# Meeting a Greasy Strand Surface with an Acidic Rim

The target is a plasmid stabilization protein from an unclassified *Sulfurimonas*, and the sequence below may be only one domain of it. Its binding site poses a mixed chemical problem. Exposed strands offer greasy side chains that reward close packing, but acidic residues crowd around them. A binder therefore has to bury hydrophobic surface while also answering a good deal of negative charge.

Target sequence: MQITKDDIFTKNLKNILKFIAKDTKAKANSFNKNLFYKLNNIPDMPYKHRKSSYHEDESIRDMIFKGYTISYLIDLQNNTIVLLDIFKWSHRDIS

Starting binder, 87 residues: QKKELKPLSPEERAKAKRLMEMLKGEKFEELKKRIEGMSLRQQAHHQFREIMKEAEDKLSDEEKKLLKRYLNLNFRKALEEARRRNQ

The predicted pose of the binder on its target:
């Protein structure tokens, strides 16, 4: 099962990494490395993570990582995981 | 055992539609252009997420619940329509 990333995920991740890098570049690099380690494990158990709180479609899942939500689509027709989005809920959002 | 997606009353549908139109703006139109080539599920996700993001600071909890129901019903309808066209 392959992992692909849509443009929205890529842009949002880039912005998150820029935000973290304002503290230190090392923290941004560590975040990115650890994030992709977890993302690359998704194909082993694609349905393991939560169902989307938005959609009734069970093929859209949410992974939680360091307070961020990563939404992905399980596309069985193409044997692919599509990374859709990465974002932080504004609940208790402290800058 | 059916899912619990109850239809909206005509009044509820009209209210949800007005809320959605209030939240749509230049950012939403730019988003639609960016996602135009994506699958129906990808497009639905991104539109849903953008609208709820705009709603977060602008709508009450009750209004957000109504809007979520409206968006979910529209998404289910679109998926069913796409399946029929494949047949």
């Amino acid at each position: 099962m392959q992992i692909t990333k849509d443009d929205i995920f890529t842009k949002n991740l880039k912005n998150i990494l820029k935000f973290i890098a304002k503290d230190t570049k090392a923290k941004a690099n560590s975040f990115n490395k650890n994030l992709f380690y977890k993302l690359n494990n998704i194909p082993d158990m694609p349905y393991k993570h939560r169902k989307s709180s938005y959609h009734e479609d069970e093929s859209i899942r949410d992974m939680i990582f360091k307070g961020y939500t990563i939404s992905y689509l399980i596309d069985l027709q193409n044997n692919t995981i599509v990374l859709l989005d990465i974002f932080k809920w504004s609940h208790r959002d402290i800058s | 055992q059916k899912k619990e997606l109850k239809p909206l009353s005509p009044e509820e549908r009209a209210k949800a539609k007005r809320l959605m139109e209030m939240l749509k703006g230049e950012k939403f139109e730019e988003l639609k252009k960016r996602i135009e080539g994506m699958s129906l599920r990808q497009q639905a996700h991104h539109q849903f997420r953008e609208i709820m993001k705009e709603a977060e600071d602008k709508l009450s909890d009750e209004e957000k619940k109504l809007l979520k129901r409206y968006l979910n019903l529209n998404f289910r309808k679109a998926l069913e329509e796409a399946r029929r066209r494949n047949q």

On the target, the greasy part of the site includes Ile60, Leu73, Val82, Leu84 and Phe87, with Ile8 contributed by a helix. Around them lie Asp6, Asp7, Glu56, Asp57 and Asp85, along with the aromatic residues Tyr54 and His55. The binder met this surface mainly with its helix 3, helped by helix 2, the loop after it, and helix 4.

Structures and outcomes alike were computed, not measured: each shift in binding reflects how favorably a structure prediction model rated that variant's interface. Each trial below was compared with the template, meaning the best design up to that point.

## Helix 3 and the loop after helix 2

Trial 1: let's talk about arginine in place of His45 together with valine in place of Glu56, both on the binder's helix 3. The pair was predicted to hurt binding badly, so the template stayed as it was. His45 had hydrogen-bonded to the target's His55 and packed against His55 and Leu84, while the binder's Glu56 had hydrogen-bonded to the target's Ser90. The model gave no trustworthy placement for the variant, so its new contacts can't be read, nor the blame divided.

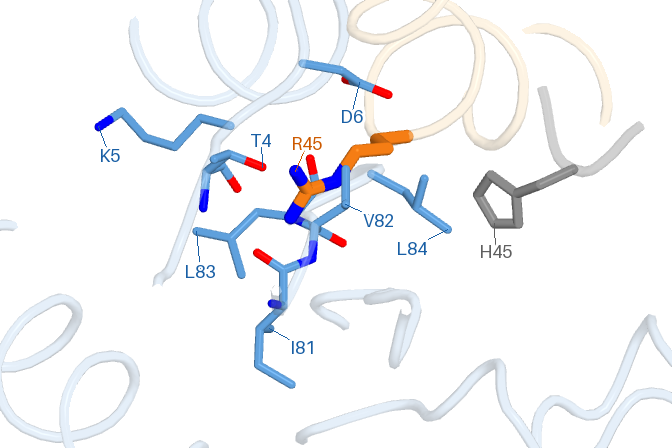
Arginine (orange) in place of the binder's His45 (gray), laid onto the earlier design's pose near the target's Asp6, Val82 and Leu84 (blue). The close-ups each come from a single predicted structure, whose polar contacts are dashed; only those that persist from model to model count as bonds in the text.

Trial 2: honestly, the double mutant with tyrosine in place of Leu31 and phenylalanine in place of Met38 looked like a step backward in the predictions, and neither swap was kept. On helix 2, Tyr31 grazed the target's Ile8 just as lightly as Leu31 had. In the loop, Met38 had packed against the target's Asp6, whereas Phe38 packed against Ile8. The binder's Phe75 also lost its contact with Asp57. The two swaps came together, and these contacts don't settle which one mattered.

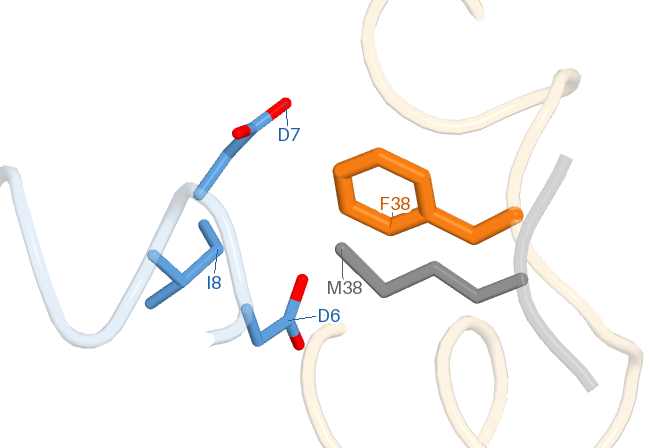
Phenylalanine in place of the binder's Met38, near the target's Asp6, Asp7 and Ile8.

## The face of helix 3

Trial 3: within the binder, leucine in place of Arg49 did not noticeably alter the predicted affinity for the target, and the template kept its arginine. Arg49 had packed against the target's Tyr54 and Phe87. Leu49 touched both, plus Asp85 and Trp89, and the binder's Lys53 now formed a salt bridge with Asp85. Perhaps the extra packing and the charge supplied by Lys53 made up for the lost arginine.

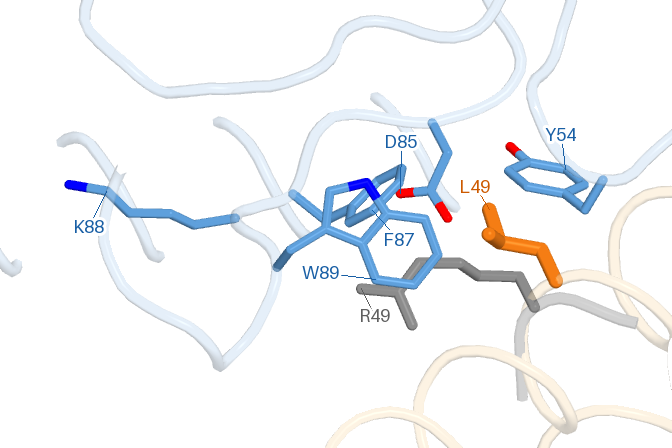
Leucine in place of the binder's Arg49, near the target's Tyr54, Asp85, Phe87 and Trp89.

Trial 4: binding strength with glutamine in place of Arg49 was predicted to be lower than for the template, which went forward unchanged. This was the same position beside Tyr54 and Phe87, but no reliable pose came back to show what Gln49 did there. Glutamine has neither arginine's charge nor leucine's greasy surface, which may be why it fared worse than either.

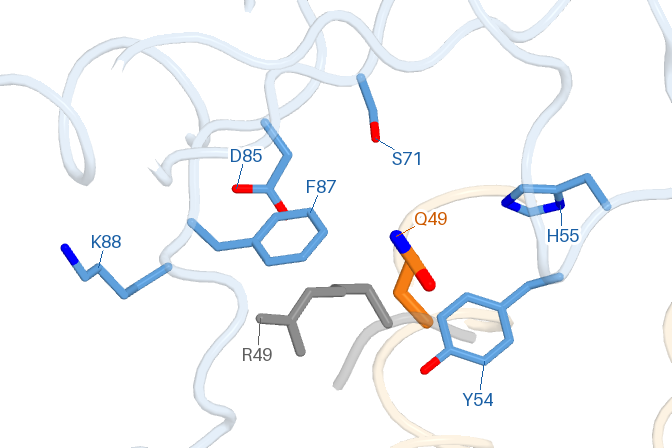
Glutamine in place of the binder's Arg49, near the target's Tyr54, Asp85 and Phe87.

Trial 5: after serine replaced His46, the binder was expected to bind far more loosely, and the swap was dropped. His46 sat in the middle of the helix 3 face, where it hydrogen-bonded to the target's Asp6 and packed against Ile8 and Leu84. The serine variant could not be placed with confidence. Serine is polar but small, so it probably could not fill the space the histidine ring had occupied.

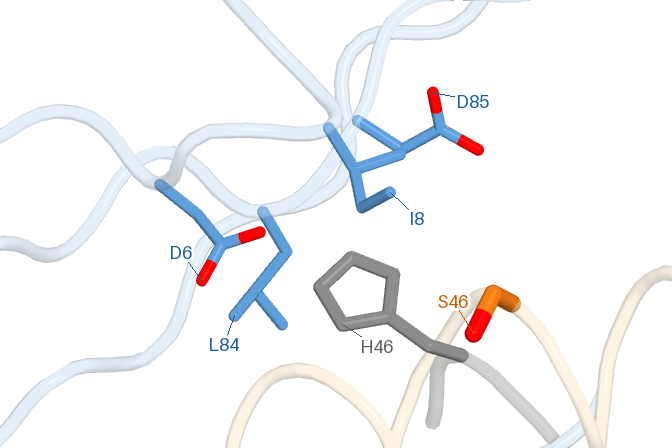
Serine in place of the binder's His46, near the target's Asp6, Ile8 and Leu84.

Trial 6: let's talk about tyrosine in place of Arg49. It was predicted to hurt binding, and arginine stayed in the template. The contacts at stake were again those with the target's Tyr54 and Phe87, and the model was too unsure of the new pose to show their replacements. Loss of charge alone is a poor explanation, because leucine had held level here. The bulk of the tyrosine ring may have been harder to fit.

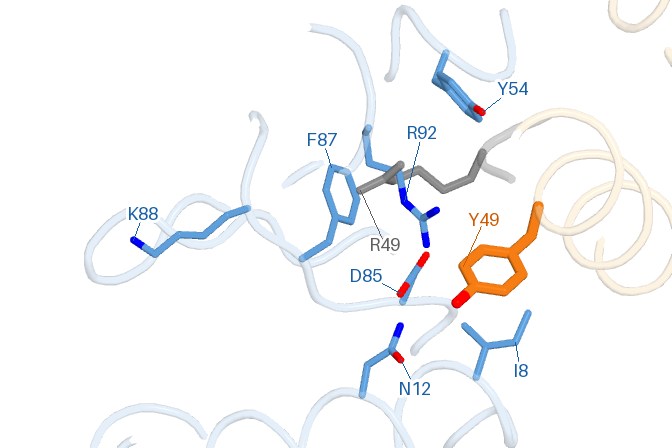
Tyrosine in place of the binder's Arg49, near the target's Tyr54, Asp85 and Phe87.

Trial 7: honestly, the mutant with isoleucine in place of His46 looked like a large step backward by prediction, and the template did not change. Isoleucine is greasy enough to suit the target's Ile8 and Leu84, but its side chain cannot hydrogen-bond to Asp6 as His46 had. That loss may have contributed, though without a dependable pose the contacts cannot confirm it.

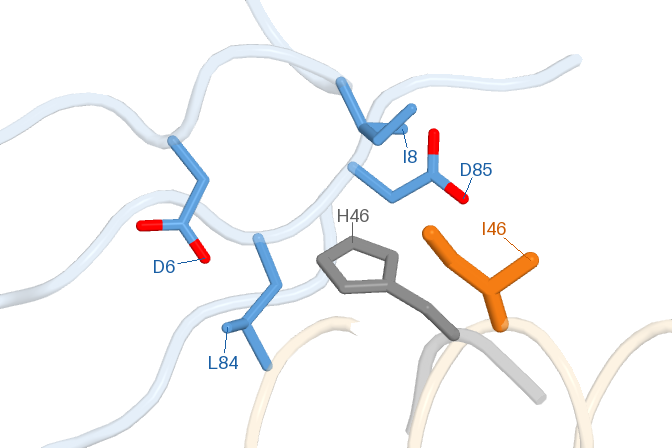
Isoleucine in place of the binder's His46, near the target's Asp6, Ile8 and Leu84.

Trial 8: within the binder, glutamine in place of Met52 left the predicted affinity for the target about where it was, and methionine was retained. Met52 had packed against the target's Tyr54. Gln52 did too, and added Trp89, while the binder's Ile35 lost its contact with Ile8. The preserved contact with Tyr54 suggests that this spot does not depend on a purely greasy side chain.

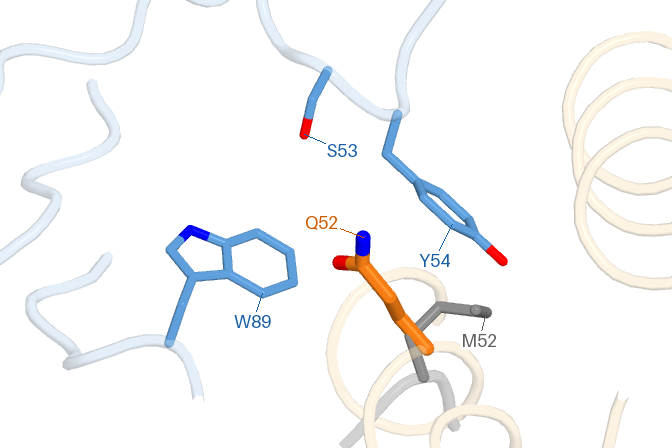
Glutamine in place of the binder's Met52, near the target's Ser53, Tyr54 and Trp89.

Trial 9: binding strength with methionine in place of His45 was predicted to be far lower than for the template, so His45 remained. This single swap removed the side chain that had hydrogen-bonded to the target's His55 and packed against His55 and Leu84. The model could not settle on a pose. Methionine is greasy but has no aromatic ring and is a poor hydrogen-bonding partner, which may explain the drop.

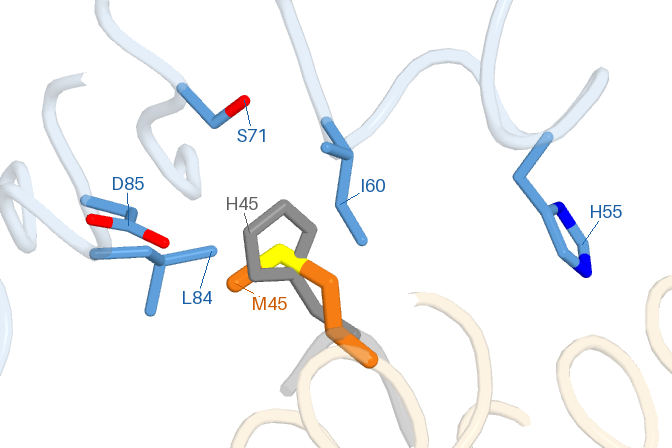
Methionine in place of the binder's His45, near the target's His55, Ile60 and Leu84.

Trial 10: after asparagine replaced Arg41, the binder was expected to bind much more loosely, and the template kept Arg41. That arginine had formed a salt bridge with the target's Asp57 and packed against Leu73. No usable pose emerged for the variant. Asparagine is shorter and uncharged, so it could not have replaced the salt bridge, a likely part of the loss.

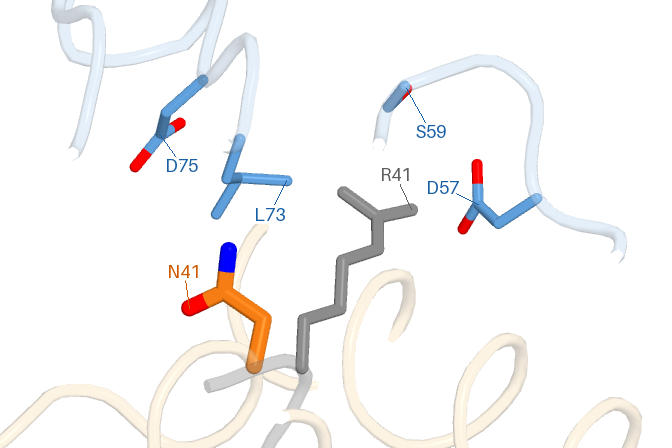
Asparagine in place of the binder's Arg41, near the target's Asp57, Ser59 and Leu73.

## Helix 3 against Tyr54, His55 and Asp85

Trial 11: let's talk about phenylalanine in place of His45 together with isoleucine in place of Phe48. The pair was predicted to help binding, and both swaps entered the template. Phe45 packed against the target's His55, Ile60, Ser71, Leu84 and Asp85, a wider set than His45 had reached, and its backbone hydrogen-bonded to His55. Ile48 still packed against Tyr54 and His55, as Phe48 had. The broader greasy contact at position 45 is a plausible source of the gain, but the trial does not separate the two swaps.

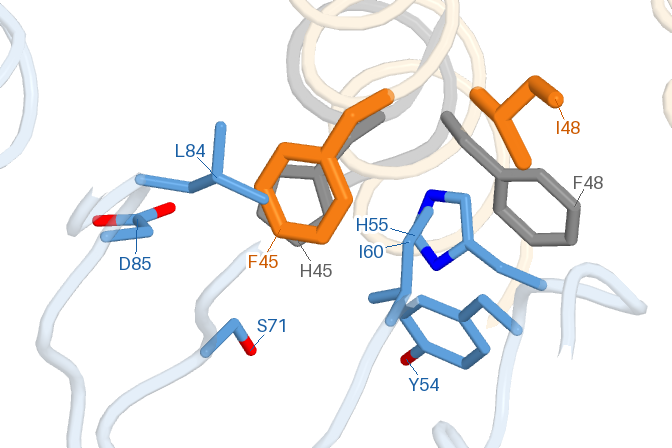
Phenylalanine in place of the binder's His45 and isoleucine in place of Phe48, near the target's Tyr54, His55, Ile60 and Leu84.

Trial 12: honestly, the mutant with lysine in place of Arg49 looked like an improvement in the predictions, and lysine joined the template. In the updated template, Arg49 had packed against the target's Tyr54 and Phe87 and formed a salt bridge with Asp85. Lys49 did all of this too, while the binder's Ile35 lost its contact with Ile8. The contacts therefore don't explain the gain. They show only that the positive charge was kept.

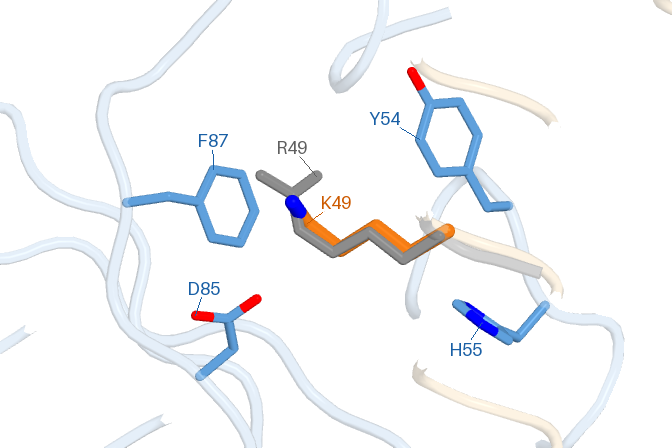
Lysine in place of the binder's Arg49, near the target's Tyr54, Asp85 and Phe87.

Trial 13: within the binder, methionine in place of Phe45 sharply decreased the predicted affinity for the target, so Phe45 stayed. The phenylalanine had packed against the target's His55, Ile60, Ser71, Leu84 and Asp85. The methionine variant gave no pose firm enough to compare. Both side chains are greasy, so the missing aromatic ring is the likelier problem.

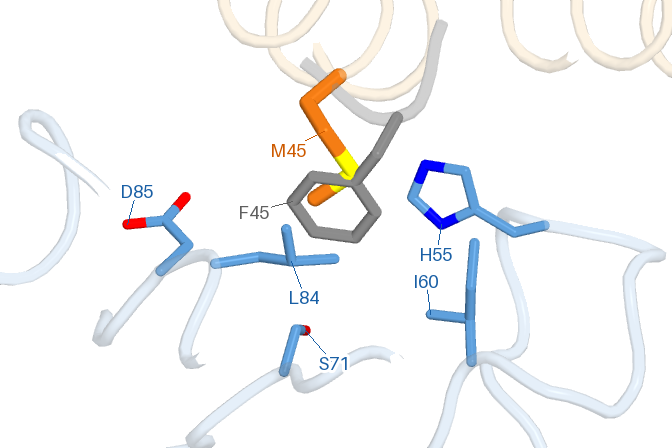
Methionine in place of the binder's Phe45, near the target's His55, Ile60 and Leu84.

## Helix 4 and helix 2

Trial 14: binding strength with glutamine in place of Asn72 was predicted to be lower than for the template, which kept its asparagine. On helix 4, the Asn72 side chain had hydrogen-bonded to the target's backbone at Tyr54 and Glu56 and packed against His55 and Glu56. Gln72 kept only the packing on Glu56. Over on helix 3, Phe45 lost its contacts with His55, and Ile48 lost Tyr54. Glutamine carries the same amide on a longer side chain, which may not have fitted as well.

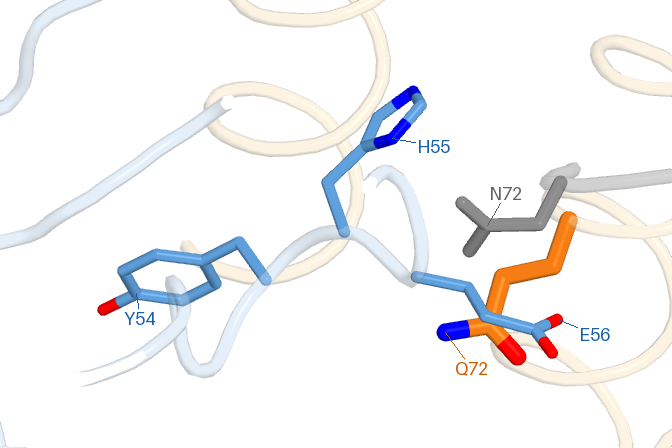
Glutamine in place of the binder's Asn72, near the target's Tyr54, His55 and Glu56.

Trial 15: after glutamate replaced Arg34, the binder was expected to bind more loosely, and the swap was not adopted. On helix 2, Arg34 had formed a salt bridge with the target's Asp7 and packed against Ile8, despite having the like-charged Lys11 nearby. Glu34 kept the Ile8 contact and paired with Lys11 instead. Placing a negative charge near Asp7 may have cost more than the new salt bridge returned.

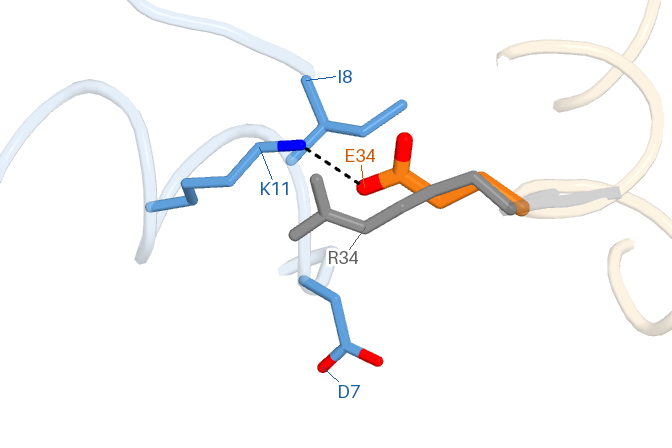
Glutamate in place of the binder's Arg34, near the target's Asp7, Ile8 and Lys11.

## The center of helix 3 and its neighbor, helix 4

Trial 16: let's talk about glutamine in place of His46. It was predicted to hurt binding severely, and histidine stayed. In the template, the His46 side chain hydrogen-bonded to the target's Asp6 and to the backbone of Leu84, and packed against Ile8 and Leu84. Gln46 kept Ile8 but hydrogen-bonded to Asp85 instead. The whole pose shifted, and the binder's Arg41 traded its salt bridge with Asp57 for one with Asp6. Glutamine can hydrogen-bond, but it lacks a ring to pack, which may be why it fell short.

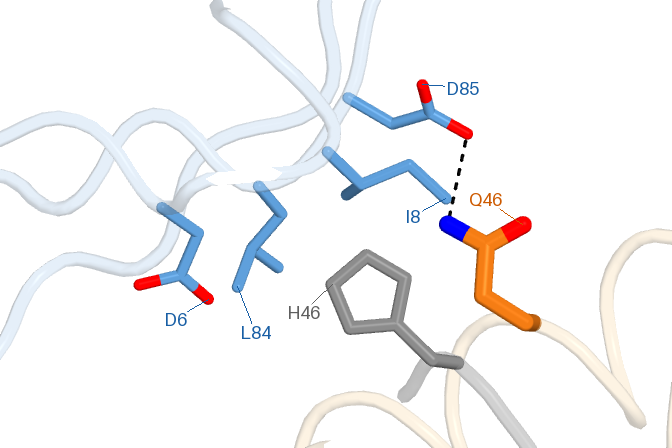
Glutamine in place of the binder's His46, near the target's Asp6, Ile8, Leu84 and Asp85.

Trial 17: honestly, the double mutant with arginine in place of Gln42 and glutamine in place of Asn72 looked like a step backward by prediction, and the template was left alone. Arg42 gained a salt bridge with the target's Asp6 and contact with Leu73, but lost Val82. Gln72 packed against Tyr54 and Glu56 without the hydrogen bonds Asn72 had made to their backbone. The Asn72 swap had already looked harmful alone, so the effect of Arg42 remains unclear.

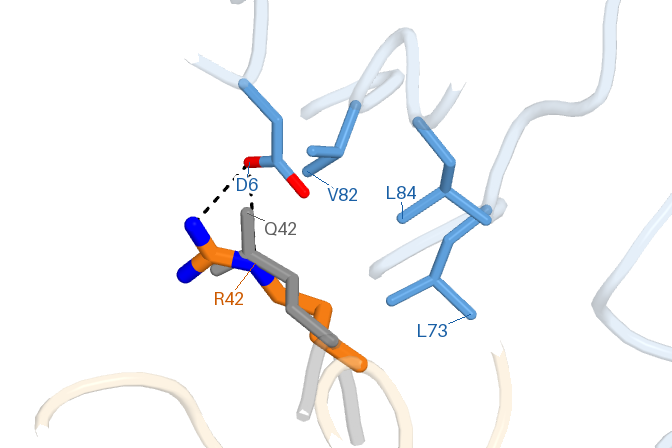
Arginine in place of the binder's Gln42, near the target's Asp6, Leu73, Val82 and Leu84.

Trial 18: within the binder, lysine in place of Arg41 together with arginine in place of Gln42 decreased the predicted affinity for the target, and neither was carried forward. Lys41 kept the salt bridge with the target's Asp57, the hydrogen bond to Ser59 and the packing on Leu73. Arg42 again paired with Asp6 and lost Val82, and the binder's Ile48 lost Tyr54. Those lost greasy contacts may have outweighed the added salt bridge, but the trial cannot say which swap was responsible.

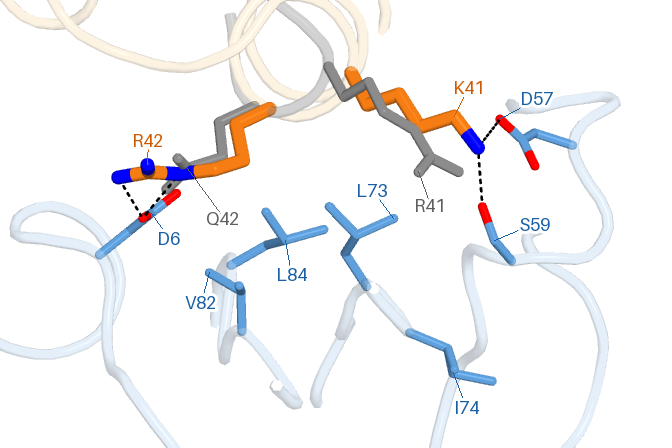
Lysine in place of the binder's Arg41 and arginine in place of Gln42, near the target's Asp6, Asp57, Leu73 and Val82.

Trial 19: binding strength with lysine in place of Arg41 and glutamine in place of Asn72 was predicted to be lower than for the template, so both original residues stayed. Lys41 held on to the target's Asp57 and Leu73 but lost the hydrogen bond to Ser59. Gln72 still hydrogen-bonded to the backbone of Tyr54, but not to that of Glu56. The Asn72 swap may account for much of this, given its result alone, while the share due to Lys41 is unknown.

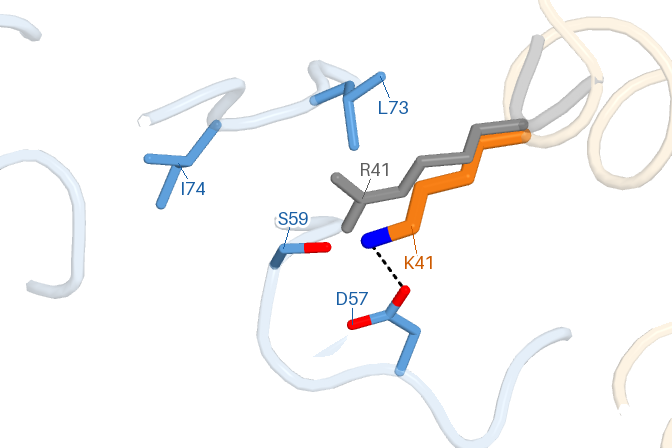
Lysine in place of the binder's Arg41, near the target's Asp57, Ser59 and Leu73.

## The design that came out ahead

The best design was the template set in trial 12, carrying Phe45, Ile48 and Lys49. It was predicted to bind far better than the starting design, although whether it binds at all is unknown.

Final binder: QKKELKPLSPEERAKAKRLMEMLKGEKFEELKKRIEGMSLRQQAFHQIKEIMKEAEDKLSDEEKKLLKRYLNLNFRKALEEARRRNQ

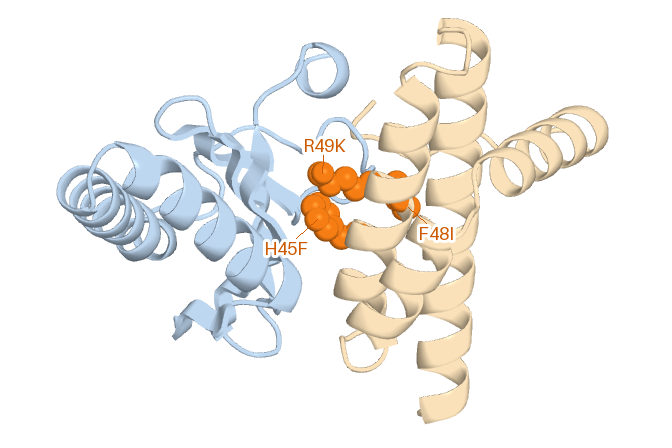
The whole final complex, with the target in pale blue, the binder in pale orange, and the side chains that differ from the start, at positions 45, 48 and 49, as orange spheres.

## What this target wants from a binder

The predictions favor a helix that lays an aromatic, greasy center on the target's strands and places positive charge toward its acidic rim. Position 45 sits at that center. Phenylalanine looked best there, next to the target's His55, Ile60 and Leu84, though its gain arrived together with Ile48. Methionine did badly whether it replaced histidine or phenylalanine, so an aromatic side chain seems to matter more than greasiness alone.

Position 46 was the least forgiving. Serine, isoleucine and glutamine were all predicted to be far worse than histidine, which combines a ring that packs on Ile8 and Leu84 with a hydrogen bond to Asp6. A replacement that offers only part of that combination is best avoided.

Around this center, positive charge is favored where it faces an acid: at position 41 toward Asp57, at position 34 toward Asp7, and at position 49 toward Asp85. Asparagine at 41 and glutamate at 34 both looked harmful. At 49, lysine was preferred over arginine, leucine merely matched arginine in the earlier template, and glutamine and tyrosine fell behind. More charge is not automatically better, though. Arginine at 42 gained a salt bridge with Asp6, yet both pairs containing it lost ground, so glutamine, packed on Val82 and Leu84, remains the safer choice. Lysine at 41 was also tried only in losing pairs, so its own effect is unresolved.

On helix 4, position 72 favors asparagine, whose side chain reaches the target's backbone at Tyr54 and Glu56. The longer glutamine looked worse alone and in both pairs. Position 52 appears more tolerant, since methionine and glutamine came out about even against Tyr54, which leaves it open to changes made for other reasons, such as solubility.